# How a nanobody meets a heavy-metal-associated domain

The starting design was a 125-residue nanobody (VHH), modelled against a helix and a neighbouring strand of a heavy-metal-associated domain-containing protein from Bacillaceae. All structures and binding verdicts here were predictions, with no experiments behind them.

Target sequence: MTEELTLYIKEAVDRSSIQNLESLLLKLNGVERALVDTQDGEVKITYDTNRISSTDVEETIRQNGFYLS

Starting binder: QVQLVESGGGSVQAGGSLRLSCVASGDTDSIRIYGWFRQAPGKEREGVAALYTLLGITYYADSVKGRFTVSLDNAKNTVYLQMNSLKPEDTALYYCAADRAITREFFTPSVYDYWGQGTQVTVSA

Folding the sequences together gives this model.
């Protein structure tokens, strides 16, 4: 089953941070799609709930140096 | 809103080369993936190549690996598909597609919001 998680990530407004974030998300088993809005740092993540939880996605993002608001 | 216009199609003999271009206009800064697709008569549209715009990572269908190369010129907002060693089986209408999200389903047509009208490639034996 796929669901969508909406996060606001402070760093997702500059090119190098977005590159790092996209690379991280594509390595996460269960993350299928990610849409980054560079104007406000909104990130919509589509993930498979059978493979990864929203809490695991959020924690992985924080552990890699991103600030979630 | 994004508009895509393909060009560079034509007729070529087997073993020849063609370079397709796809010029993007509109909100091009939002594009995170480009895809090249093709459709032969009576067949479903199939993915050929894909490129993540920020990551620079490329993917190719097995049938074209080693022969086709996708590239992006950011200054011109133009995606290229260099097609070498062409075979009659490559004959198809070729489409450029784009989307604002990265996705693992880069060869699935339904994940792309923006499409060009297509450019015909015909490869004779």

Numbering runs sequentially along each chain, without an antibody scheme. The binder's CDR2 covered the target helix with Tyr52, Leu54 and Leu55, while Arg32 in CDR1 formed a salt bridge with target Glu22. CDR3 followed the strand, where binder Ile102 and Arg104 made backbone-to-backbone hydrogen bonds with target Ala34 and Glu32, respectively.

Each round mutated the baseline, meaning the best binder so far, and was judged against it.

## CDR2 on the helix, CDR3 on the strand

Round 1 evaluated p.Leu54His + p.Asp99Leu, and the predicted effect on binding was strongly unfavorable. Binder Leu54 had nestled against target Arg15, Ile18 and Gln19, with a backbone hydrogen bond to Gln19; histidine kept only the Gln19 packing. Binder Asp99 gave up its salt bridge to target Arg33, and binder Leu55 and Arg104 also lost contacts. The cost could not be divided between the two mutations.

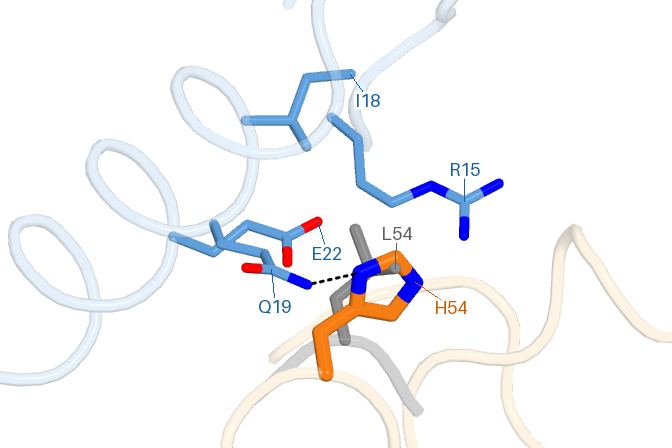
The p.Leu54His site, with the old side chain gray, the new one orange, and target Arg15, Ile18, Gln19 and Glu22 blue. Here and below, any dashes link polar atoms that lie close in one sampled model; a bond that most other predictions lack is treated as absent in the text.

Under p.Ala101Trp in round 2, predicted affinity went down. Alanine had rested against target Arg33 and Leu35, and tryptophan additionally reached target Ala34 and Lys44. However, binder Asp99 lost its salt bridge and binder Arg104 its packing against target Glu32. The large ring may have bought its contacts by unsettling the rest of CDR3.

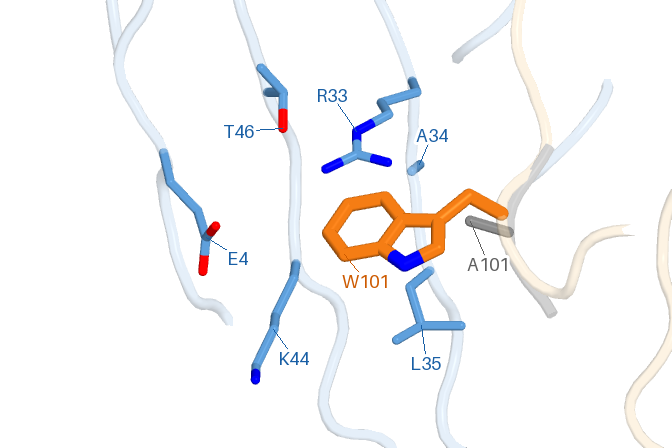
The p.Ala101Trp site with target Arg33, Ala34, Leu35 and Lys44.

The thing to know about round 3's p.Ala101Tyr is that it weakened the modelled interaction. Tyrosine added target Ala34 to alanine's contacts, with the same losses elsewhere as tryptophan. Two aromatics behaving alike suggested that a small residue let the loop sit better on the strand.

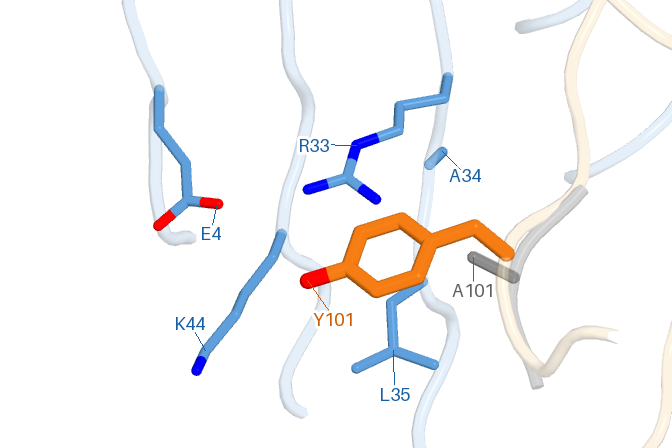
The p.Ala101Tyr site with target Arg33, Ala34, Leu35 and Lys44.

Taken alone in round 4, p.Leu54Val gave a variant that, by prediction, might well bind far less tightly than the baseline. Of leucine's contacts, only packing against target Gln19 survived, and neighbouring binder Leu55 came away from target Gln19 and Glu22. Valine is hydrophobic too, but shorter and branched nearer the backbone, so leucine's particular shape probably mattered.

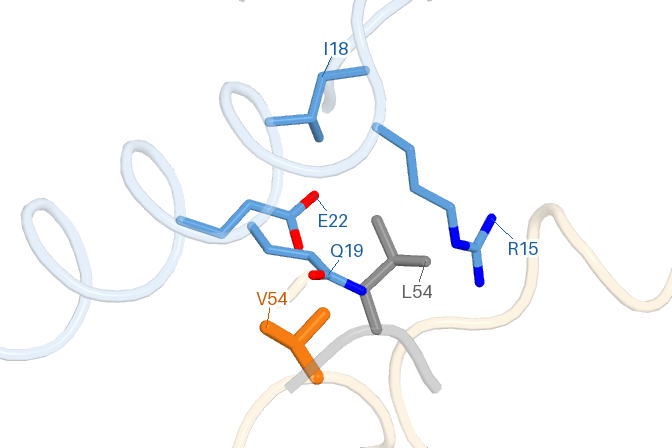
The p.Leu54Val site facing target Arg15, Ile18, Gln19 and Glu22.

In round 5, p.Arg104Gln likely disfavored complex formation, according to the prediction. Arginine had hydrogen-bonded to the backbone of target Leu26, Leu28 and Val31. Glutamine kept those bonds, added one to target Leu25, and traded packing against target Glu32 for Val31. The contacts did not readily explain the decline, but an added hydrogen bond evidently guaranteed nothing.

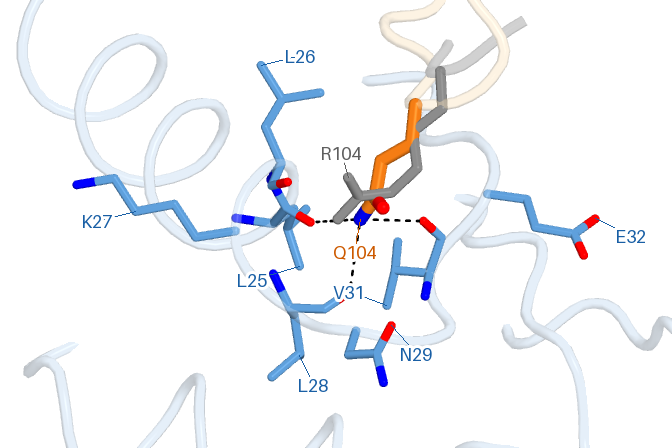
The p.Arg104Gln site with target Leu25, Leu26, Leu28, Val31 and Glu32.

## The helix face and the edge of CDR3

Round 6 evaluated p.Arg32Ala + p.Tyr52Phe, and the computed call on binding was strongly unfavorable. Binder Arg32 had paired with target Glu22, and binder Tyr52 had leaned on target Leu26. The variant could not be placed reliably, leaving its contacts unknown. Losing the charge, the hydroxyl or both could have been responsible.

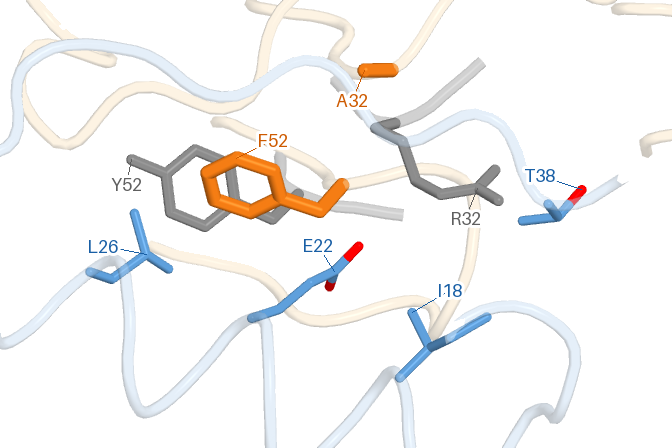
The p.Arg32Ala + p.Tyr52Phe sites with target Ile18, Glu22, Leu26 and Thr38.

Under p.Leu54Gln + p.Thr103Val in round 7, expected affinity fell sharply. Glutamine kept the backbone hydrogen bond to target Gln19 but none of leucine's packing. Valine stayed against target Arg33 but, lacking threonine's hydroxyl, lost the bond to the backbone of target Glu32. Binder Arg104 also stopped packing against target Leu26. Either mutation could have done the damage.

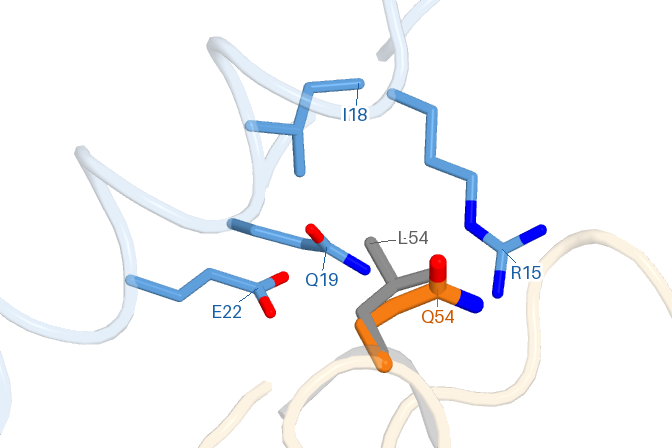
The p.Leu54Gln site facing target Arg15, Ile18, Gln19 and Glu22.

The main point about p.Leu54Val + p.Arg100Gln, in round 8, was that it greatly weakened the predicted interaction. Valine again reached only target Gln19, while binder residue 100 merely grazed target Leu35 before and after. Since p.Leu54Val had been very costly alone, it probably sufficed to explain this result.

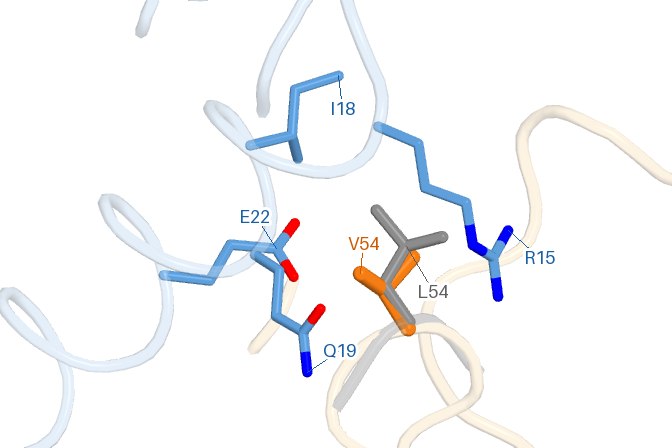
The p.Leu54Val site beside target Arg15, Ile18, Gln19 and Glu22.

On its own, round 9's p.Arg100Tyr might well bind as tightly as the baseline, the prediction suggested. Tyrosine, like arginine, only brushed target Leu35, so this side chain seemed to contribute little. The baseline stayed as it was.

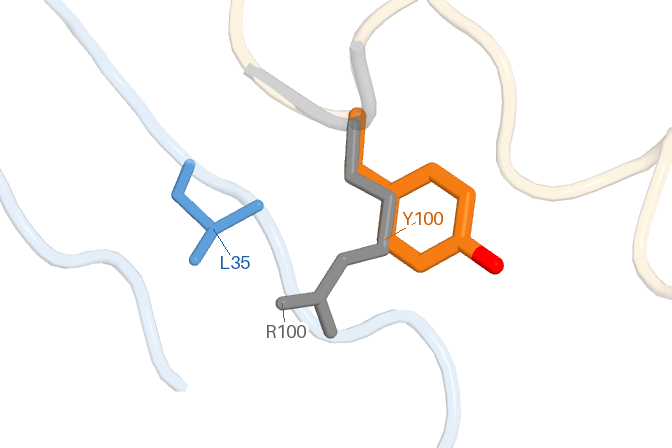
The p.Arg100Tyr site near target Leu35.

In round 10, p.Leu55Asp likely disfavored complex formation, by a large predicted margin. Leucine had lain across target Gln19, Glu22 and Ser23, whereas aspartate held no lasting contact. Binder Leu54 also lost its packing with target Ile18, and binder Arg104 with target Glu32. Even polar residues offer carbon surface for leucine to cover, while a carboxylate would be costly to bury and might be repelled by target Glu22.

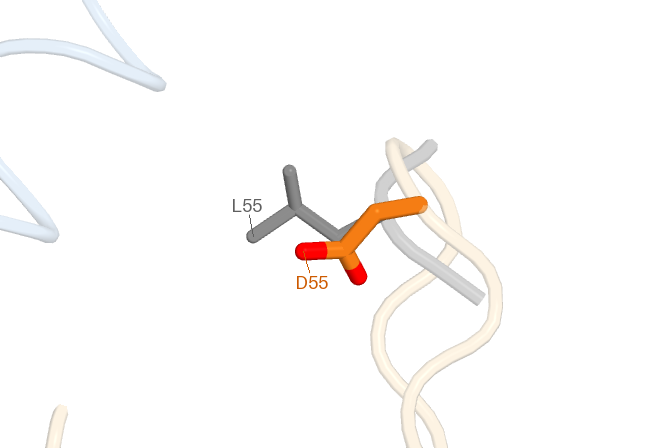
The p.Leu55Asp site, with the old binder overlaid on the new pose and no target residue near enough to draw.

Round 11 assessed p.Ile57Leu + p.Asp99Leu, and the predicted effect on binding was neutral. Binder residue 57 had no persistent contact in either form. Leucine at binder position 99 gave up the salt bridge to target Arg33, and binder Thr103 and Arg104 shed some contacts. That bridge therefore looked dispensable, unless p.Ile57Leu compensated. Neither mutation was kept.

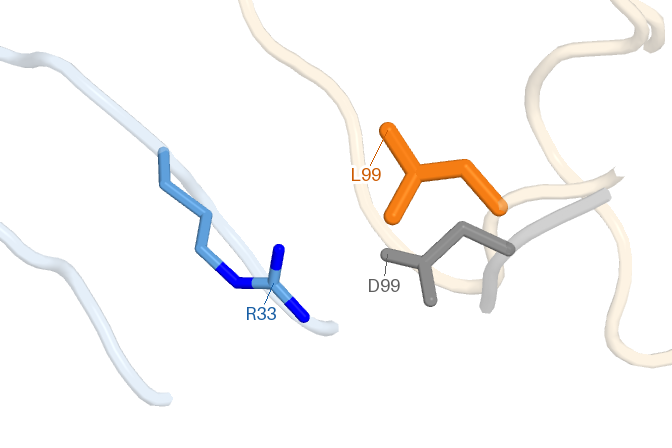
The p.Asp99Leu site near target Arg33.

## CDR3 between helix and strand

Under p.Arg104Val in round 12, predicted affinity went up, and this variant became the baseline. Valine lost arginine's hydrogen bonds to target Leu26, Leu28 and Val31 and its Leu26 packing, but kept both packing and backbone pairing with target Glu32. Beta-branched residues favor extended backbones, so valine may have steadied that pairing. For flexible arginine and glutamine, the side-chain bonds perhaps did not repay the cost of being immobilised and stripped of water.

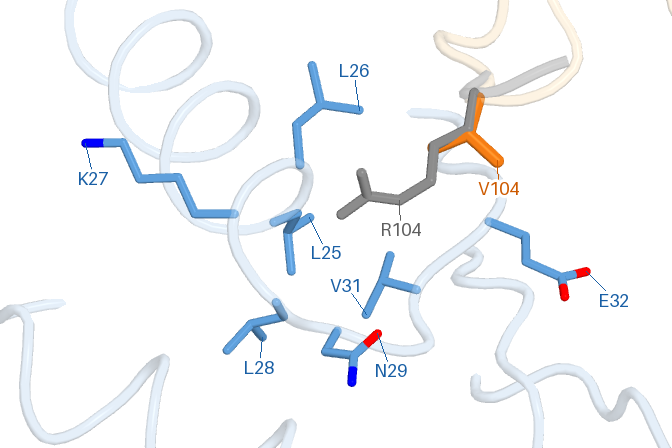
The p.Arg104Val site with target Leu26, Leu28, Val31 and Glu32.

The thing to know about round 13's p.Ile102Phe + p.Val111Ile is that it strengthened the modelled interaction. Phenylalanine kept isoleucine's contacts with target Glu22 and Leu26 and the backbone bond to target Ala34, while exchanging Ala34 packing for target Leu25. Binder Ile111 made a backbone hydrogen bond to target Arg33, where valine had made no stable contact, and binder Leu54 gained target Glu22. Either mutation could have helped, and both joined p.Arg104Val in the baseline.

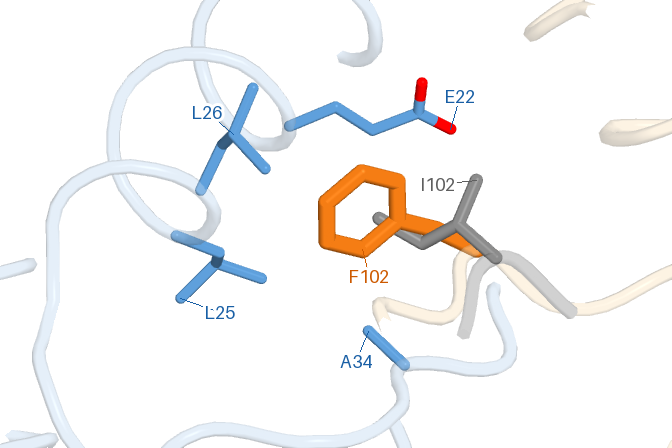
The p.Ile102Phe site among target Glu22, Leu25, Leu26 and Ala34.

## The rim of the interface and CDR2

Taken alone, p.Tyr59Asn in round 14 might well match the baseline in predicted affinity. Tyrosine had only skimmed target Leu26, and asparagine made no lasting contact. Binder Tyr52 lost its packing with target Leu26, and binder Thr103 with target Arg33, apparently at little cost. The mutation was not carried forward.

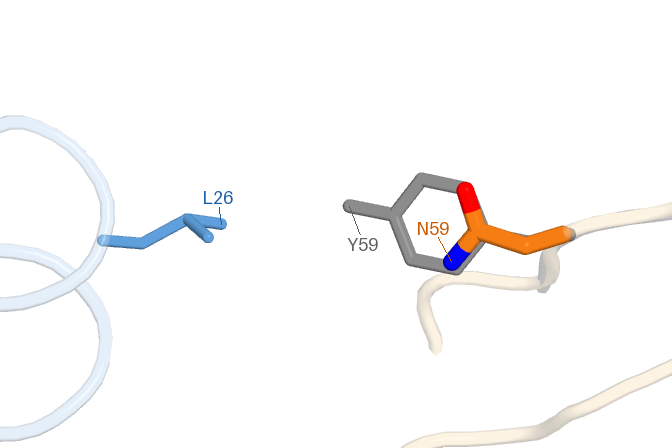
The p.Tyr59Asn site near target Leu26.

In round 15, p.Ile111Asp likely disfavored complex formation, and the computed drop was large. The backbone bond to target Arg33 remained, binder Phe102 gained packing with target Ala34, and binder Thr103 lost it with target Arg33. These modest shifts did not explain the drop. Valine and isoleucine may both have supported CDR3's fold in a way that charged aspartate could not.

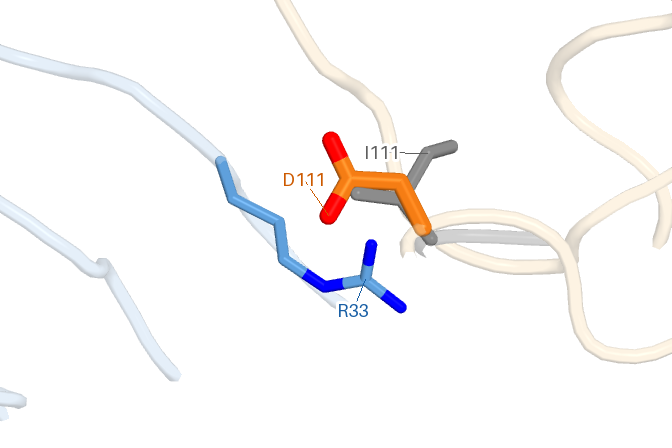
The p.Ile111Asp site near target Arg33.

Under p.Ile57Gly in round 16, predicted affinity dropped steeply. In this baseline, isoleucine made glancing contact with target Leu26, which glycine lost. Binder Tyr52 also came off target Leu26, and binder Leu54 off target Glu22. Since leucine had been tolerated here in round 11, a substantial side chain may have braced CDR2, with glycine leaving it too flexible.

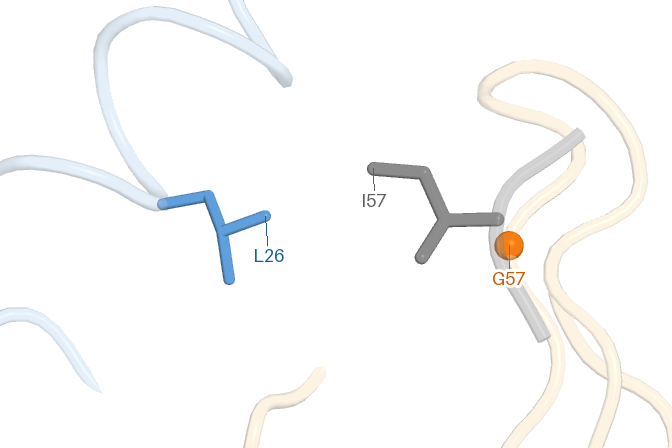
The p.Ile57Gly site near target Leu26.

As for p.Arg100Met in round 17, it left the predicted interaction essentially alone and was not kept. Methionine, like arginine, scarcely reached target Leu35, and binder Thr103 lost its packing with target Arg33. This again pointed to a tolerant, peripheral position.

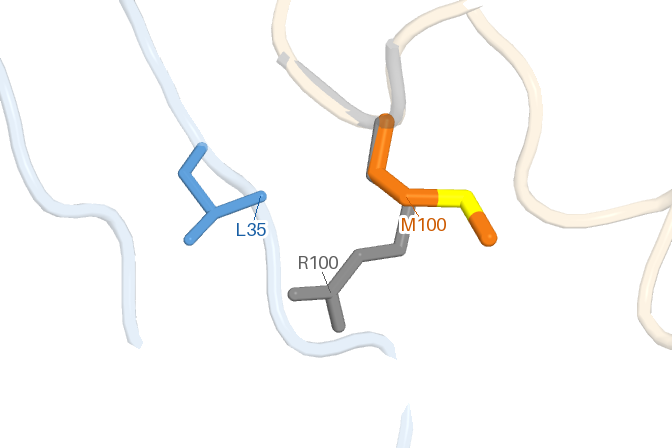
The p.Arg100Met site near target Leu35.

Taken together in round 18, p.Leu54Tyr + p.Tyr59Trp gave a variant that, as modelled, might well bind far less tightly than the baseline. Binder Leu54 had by then settled against target Ile18, Gln19 and Glu22. Tyrosine swapped target Glu22 for Arg15 and added a backbone hydrogen bond to Gln19, while binder Thr53 gained one to target Arg15. Tryptophan lost the faint contact with target Leu26. The contacts did not account for so large a loss, and neither mutation was tested alone.

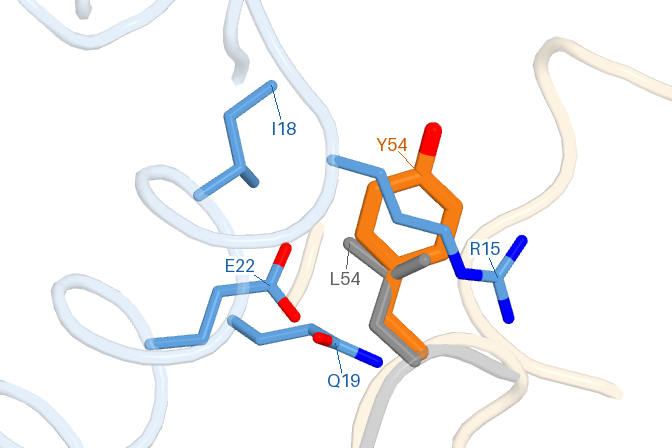
The p.Leu54Tyr site facing target Arg15, Ile18, Gln19 and Glu22.

## The whole interface

The best design carried p.Ile102Phe + p.Arg104Val + p.Val111Ile. It was predicted to bind better than the start, with a confidently modelled interface.

Final binder: QVQLVESGGGSVQAGGSLRLSCVASGDTDSIRIYGWFRQAPGKEREGVAALYTLLGITYYADSVKGRFTVSLDNAKNTVYLQMNSLKPEDTALYYCAADRAFTVEFFTPSIYDYWGQGTQVTVSA

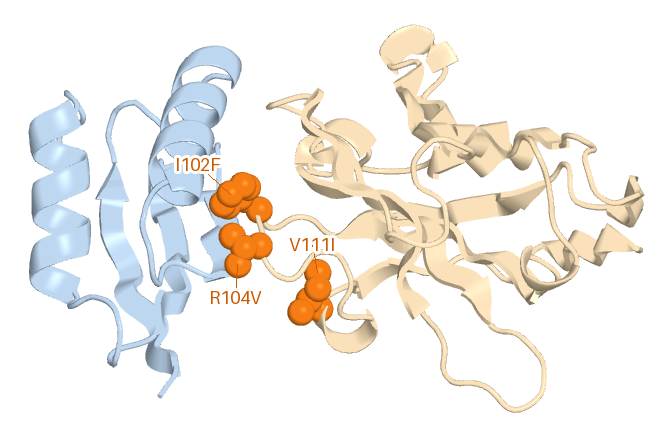
The final complex, with the target pale blue, the binder pale orange and the side chains that differ from the start as orange spheres.

Along the target strand, the predictions favored backbone pairing from binder positions 102 and 104, with compact valine at 104 and small alanine at 101. Hydrophobic Phe102 and Ile111 were favored as a pair in the binder, and its Thr103 supplied a hydroxyl to the target backbone.

On the target helix, they favored leucines at binder positions 54 and 55, probably supported by an aliphatic side chain at 57. Binder Arg32 and Tyr52, facing target Glu22 and Leu26, were best retained, although their roles were never separated. Binder position 100 looked tolerant, as did asparagine at 59 and possibly the loss of the charge at 99.

The predictions argued against aromatics at binder position 101, long polar side chains at 104, aspartate at 55 or 111, and glycine at 57. Every variant that replaced binder Leu54 fared far worse. Overall, they favored well-fitted hydrophobic side chains around a paired backbone over simply adding contacts or hydrogen bonds.